# Tuning a nanobody against a RimI-like acetylase

The target is a Brucellaceae enzyme resembling RimI, the acetylase of ribosomal protein S18.

Target sequence: MNQFVWRKMRDTDVTAVTDVANSVHPDFPEDISVFQDRFDLYPAGCFVLENDNNIVGYGISHPWALDEAPALNSLLEVLPPSASSYYLHDVALSEKARSGGNASKLLKLMVQQAQDDGFDAMALVAVNGSRPFWERQGFSVRDVAALAQKLKSYSDDAHYMVRFLKNI

Starting nanobody: EVKLVESGGGLVQPGGSLRLSCAASGFTSIIIRMGWYRQTPGKQRDLVADIFRGGSAYYGDSVKGRFTISRDNTKNTVYLQMNSLKPEDTAVYYCAAVERKSPQEVYWGQGTQVTVSS

The site includes a proline-rich target loop around Pro81, a patch at Leu41 and Tyr42, and an acidic stretch from Asp116 to Asp120, where a helix gives way to a loop. Both chains are numbered sequentially, without an antibody numbering scheme. Every structure and binding outcome here is computed rather than measured.

## 1. Gly54 to Lys

Changing Gly54 to Lys in CDR2 is predicted to impair binding severely. The glycine backbone hydrogen-bonds to target Asp116 and Asp117, while the variant has no reliable placement. Lysine's charge should suit these acids, so the likelier problem is room or backbone shape.

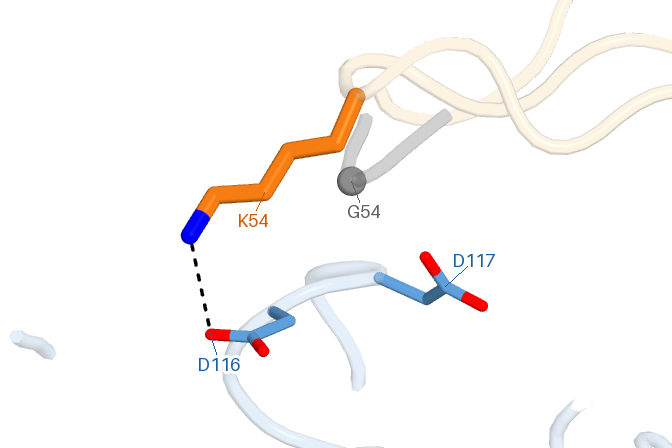
Gly54 to Lys beside target Asp116 and Asp117, with the old residue gray, the new orange and the target blue. Only one of the repeated predictions is pictured each time, with dashes for its possible hydrogen bonds; the text counts only contacts that most of the models share.

## 2. Gly55 to Tyr

With Gly55 to Tyr, computed binding goes down sharply. The glycine only grazes target Asp117, yet its replacement leaves the binding arrangement uncertain. This turn may need glycine's flexibility.

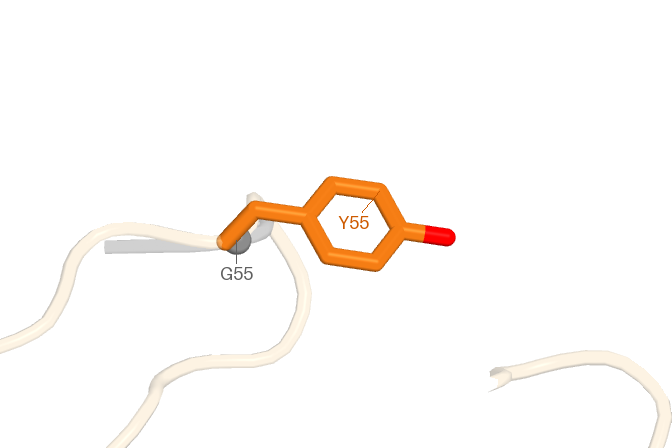
Gly55 to Tyr, with no target residue near enough to draw.

## 3. Arg53 to Tyr, Val98 to Ser

Combining Arg53 to Tyr with Val98 to Ser is predicted to improve binding greatly, and the pair becomes the current lead. Tyr53 keeps arginine's contact with target Asp117 but not Gly118. In CDR3, Ser98 hydrogen-bonds to the backbone of target Pro81, which valine hardly reached.

Binder Pro103 also settles against target Ser84, while Arg100 loses its salt bridge to target Asp120 and Gln104 loosens from target Ser82 and Ala83. The serine's bond may help, but neither substitution is tested alone.

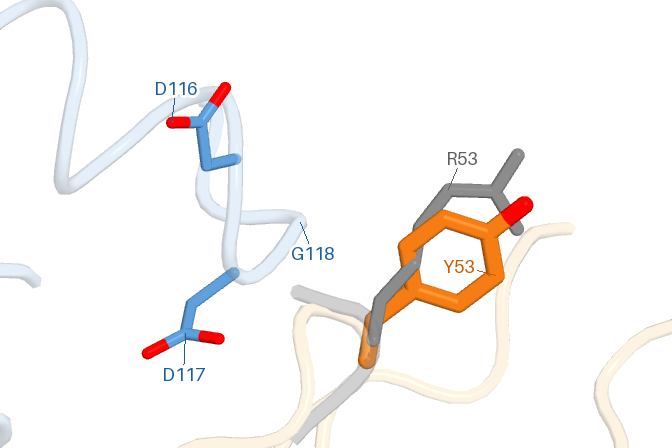
Arg53 to Tyr near target Asp116, Asp117 and Gly118.

## 4. Tyr53 to Asn, Ser98 to Ile

The variant with Tyr53 to Asn and Ser98 to Ile is predicted to bind much more weakly. Asn53 adds a hydrogen bond to the target's Asp116 backbone, and binder Arg100 regains its salt bridge. Ile98, however, rests on target Pro81 without serine's bond. Losing that bond, the aromatic ring or both apparently outweighs the gains.

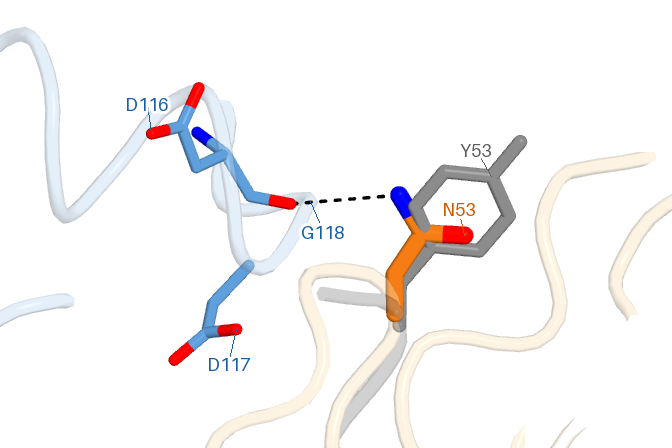
Tyr53 to Asn near target Asp116, Asp117 and Gly118.

## 5. Ser98 to Asn

Ser98 to Asn leaves computed binding about level, so serine stays. Both side chains hydrogen-bond to the backbone of target Pro81, suggesting that either small polar group can serve.

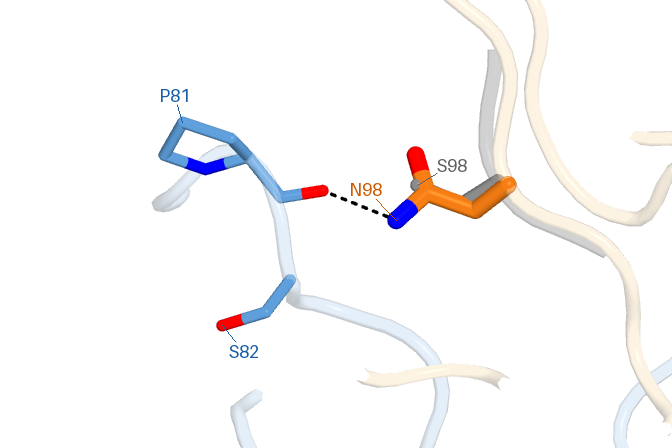
Ser98 to Asn beside target Pro81 and Ser82.

## 6. Pro103 to Thr

Pro103 to Thr makes little difference by the score, and proline is retained. Threonine gives up the contact with target Ser84. Binder Gln104 gains a hydrogen bond to target Ser82 as Arg100 loses one to target Gly118, perhaps an even trade.

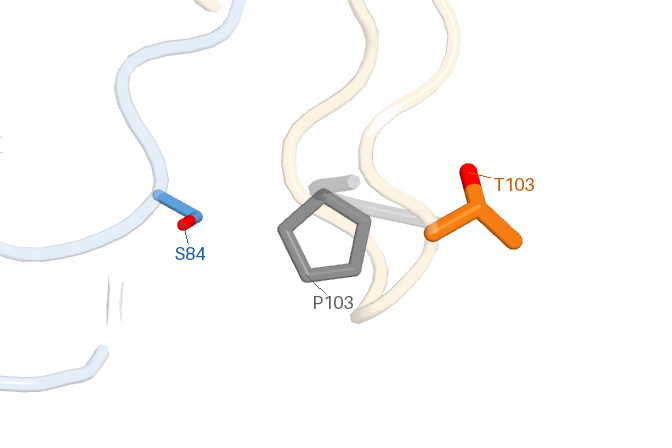
Pro103 to Thr beside target Ser84.

## 7. Phe52 to Tyr, Gly54 to Gln, Gly55 to Tyr

Together, Phe52 to Tyr, Gly54 to Gln and Gly55 to Tyr are predicted to impair binding heavily. In the current lead, Phe52 nestles among target Tyr42, Pro63, Leu79, Asp117 and Phe119, and both glycines hydrogen-bond to that aspartate. The variant cannot be placed with confidence, echoing the earlier glycine replacements.

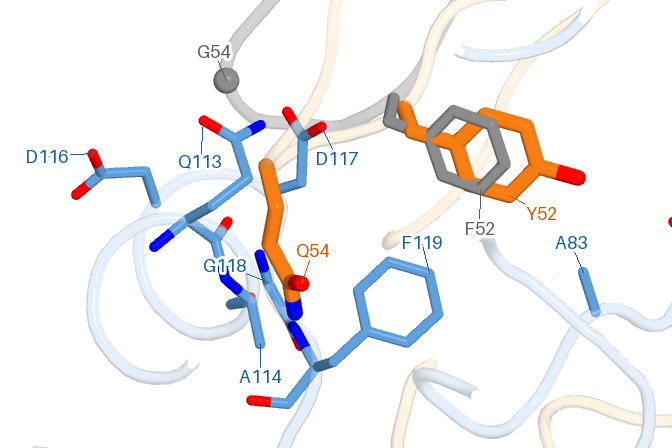
Phe52 to Tyr and Gly54 to Gln, overlaid on the earlier pose near target Asp116, Asp117 and Phe119.

## 8. Phe52 to Tyr, Tyr53 to Leu, Tyr58 to Ile

A design carrying Phe52 to Tyr, Tyr53 to Leu and Tyr58 to Ile is predicted to bind worse. Tyr52 keeps most of phenylalanine's contacts, and Leu53 still meets target Asp117. Where Tyr58 lay against target Asp40 and Leu41, though, isoleucine only skims the surface. Its shorter reach is a plausible cause.

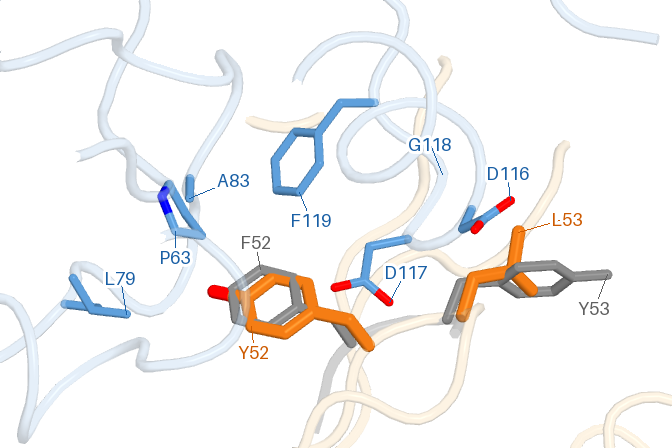
Phe52 to Tyr and Tyr53 to Leu near target Pro63, Asp117 and Phe119.

## 9. Phe52 to Asn, Tyr53 to Arg, Tyr58 to Arg

Computed binding drops steeply with Phe52 to Asn, Tyr53 to Arg and Tyr58 to Arg. No dependable pose emerges. The old rings covered target Leu41, Pro63, Phe119 and their neighbors, a largely nonpolar surface that polar replacements probably suit poorly.

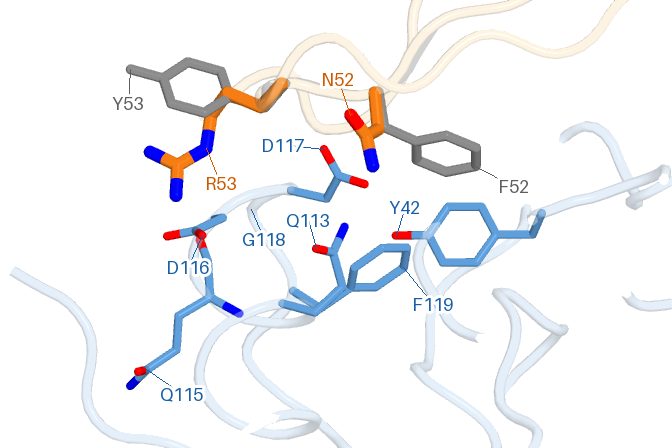
Phe52 to Asn and Tyr53 to Arg, overlaid on the earlier pose near target Tyr42, Asp117 and Phe119.

## 10. Arg33 to Glu, Ser56 to Val, Pro103 to Thr

The combination of Arg33 to Glu, Ser56 to Val and Pro103 to Thr is far inferior by the score. In CDR1, Glu33 trades hydrogen bonds to the target backbone at Pro80 and Pro81 for one at Ala83. Val56 cannot make serine's bonds to target Gln113 and Asp117. Thr103 again leaves target Ser84, but it was neutral alone, so suspicion falls on the other two.

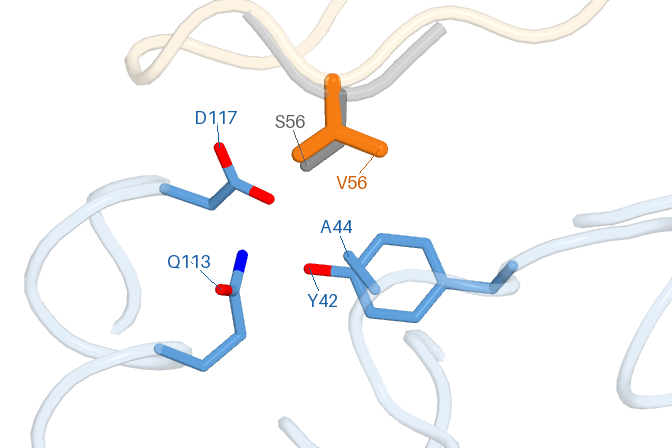
Ser56 to Val among target Tyr42, Ala44, Gln113 and Asp117.

## 11. Ser56 to Leu

With Ser56 to Leu, the nanobody is predicted to bind far worse. Serine tucks against target Tyr42 while bonding to Gln113 and Asp117; the leucine variant finds no convincing fit. The spot seems to need a small hydrogen-bonding side chain.

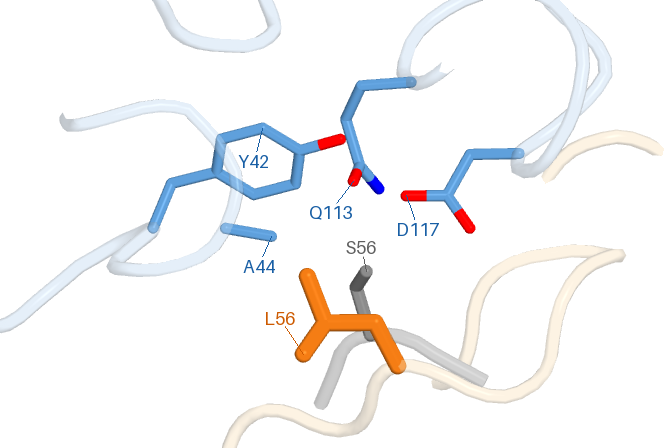
Ser56 to Leu among target Tyr42, Ala44, Gln113 and Asp117.

## 12. Arg33 to Phe

Arg33 to Phe yields a design predicted to bind more tightly, which becomes the current lead. Arginine's hydrogen bonds to the target backbone disappear, but contact with target Pro81 remains. Aromatic rings often stack well on proline, which may more than repay the loss.

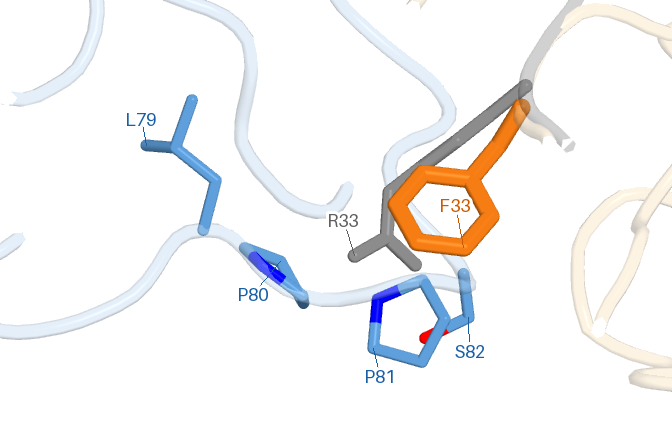
Arg33 to Phe along target Leu79 through Ser82.

## 13. Arg100 to Gln

Arg100 to Gln sends computed binding down a long way. Glutamine preserves the hydrogen bond to target Gly118 and the contact with Asp120, but no longer reaches Asn167. Although some contacts form elsewhere, binder Ser56 loses its bond to target Gln113 and Ser98 its bond to target Pro81. The cost may lie in this wider rearrangement.

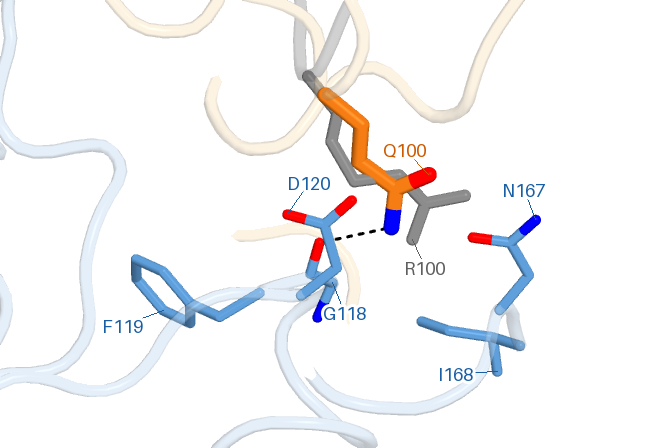
Arg100 to Gln near target Gly118, Asp120 and Asn167.

## 14. Phe33 to Trp

Phe33 to Trp is predicted to impair binding greatly. Tryptophan still lies on target Pro81, but binder Ser98 loses its bond there, and binder Phe52 and Tyr58 part from target Leu79 and Asp40, respectively. The larger ring may push the nanobody out of position.

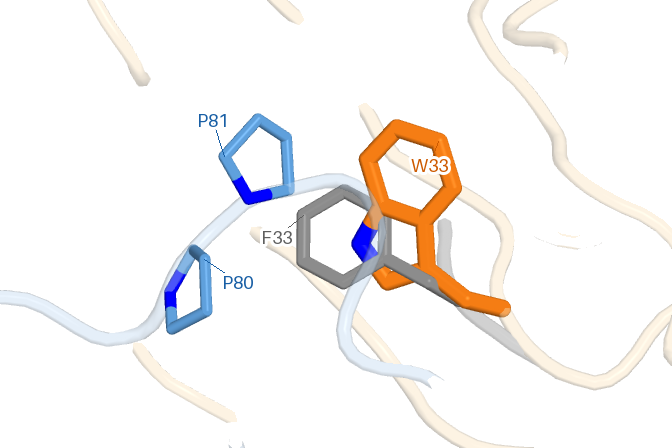
Phe33 to Trp beside target Pro80 and Pro81.

## 15. Phe52 to Tyr, Arg100 to Gln, Gln104 to Gly

With Phe52 to Tyr, Arg100 to Gln and Gln104 to Gly, computed binding goes up, and all three enter the current lead. Tyr52 exchanges contact with target Leu79 for Tyr42, Gln100 holds the bond to target Gly118, and Gly104 merely brushes the target. Binder Tyr37, in the framework, now meets target Pro81, while Pro103 leaves target Ser84.

Gln100 alone was strongly unfavorable, so its companions appear to compensate. The contacts do not reveal how.

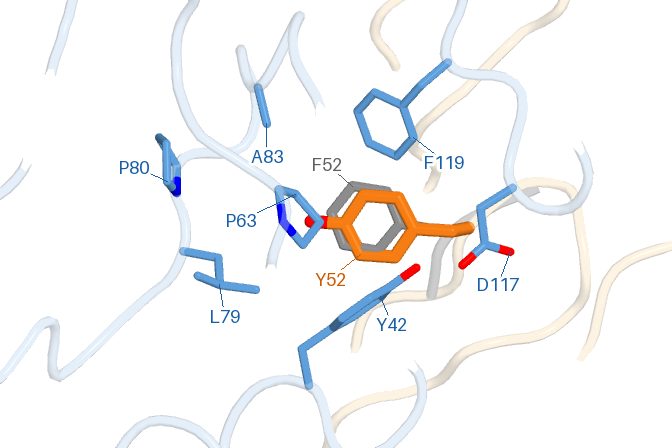
Phe52 to Tyr among target Tyr42, Pro63, Asp117 and Phe119.

## 16. Tyr52 to Val, Ser56 to Arg, Gln100 to Asn

After Tyr52 to Val, Ser56 to Arg and Gln100 to Asn, the design is predicted to bind far more weakly. Its position on the target is unresolved. Removing the ring beside target Phe119, crowding target Gln113 and shortening the reach to target Gly118 could each contribute.

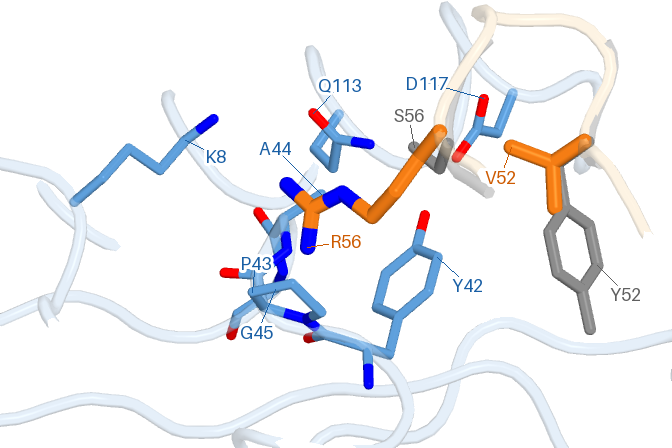
Tyr52 to Val and Ser56 to Arg, overlaid on the earlier pose near target Tyr42, Gln113 and Asp117.

## 17. Ile30 to Glu, Tyr58 to Leu

Pairing Ile30 to Glu with Tyr58 to Leu is far inferior by the score. Glu30 loses a faint contact with target Gly118 and brings negative charge toward an acidic region. Leu58 keeps target Leu41 but swaps Asp40 for Leu79, and binder Tyr52 slips off target Tyr42. Either substitution could be responsible.

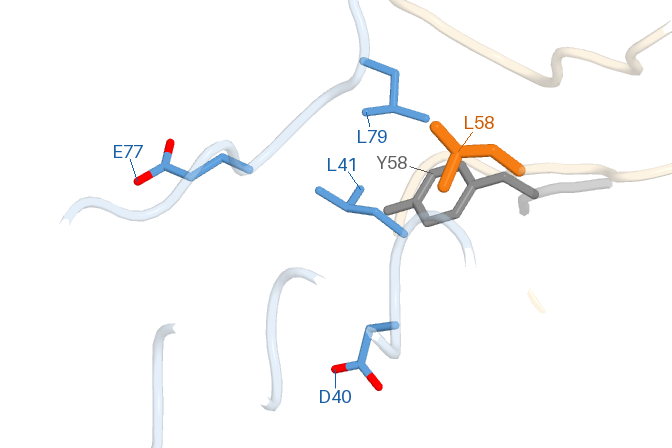
Tyr58 to Leu near target Asp40, Leu41, Glu77 and Leu79.

## What this target wants

The best design comes from step 15 and is predicted to bind far better than the start. It carries Arg33 to Phe, Phe52 to Tyr, Arg53 to Tyr, Val98 to Ser, Arg100 to Gln and Gln104 to Gly.

Final nanobody: EVKLVESGGGLVQPGGSLRLSCAASGFTSIIIFMGWYRQTPGKQRDLVADIYYGGSAYYGDSVKGRFTISRDNTKNTVYLQMNSLKPEDTAVYYCAASEQKSPGEVYWGQGTQVTVSS

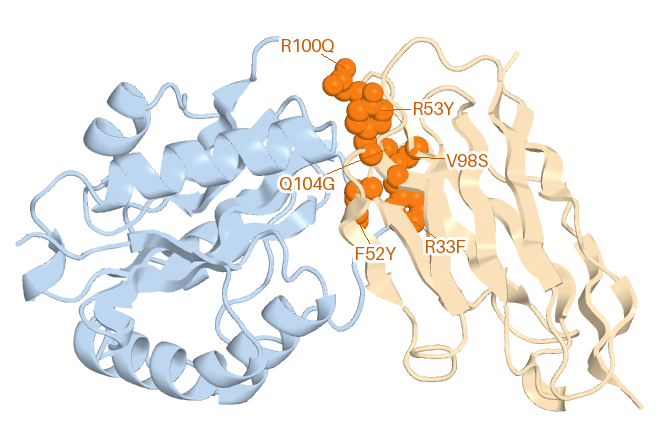
The final complex, with the target pale blue, the nanobody pale orange and its substituted side chains as orange spheres.

In CDR2, the predictions favor aromatic rings around a compact turn: Phe or Tyr at 52 against target Pro63 and Phe119, Tyr53 over target Asp117, and Tyr58 on target Asp40 and Leu41. These ring preferences all come from combined substitutions. Single substitutions support keeping Gly54, Gly55 and Ser56 at the end of the target's helix.

At target Pro81, the predictions favor Phe at binder position 33 and a small hydrogen-bonding residue, Ser or Asn, at 98. Binder position 100 reaches the target's Gly118 backbone with Arg or Gln, though Gln is favored only alongside Tyr52 and Gly104.

They argue against replacing the turn's glycines, putting bulky or nonpolar side chains at 56, using Trp at 33, or stripping CDR2 of its rings.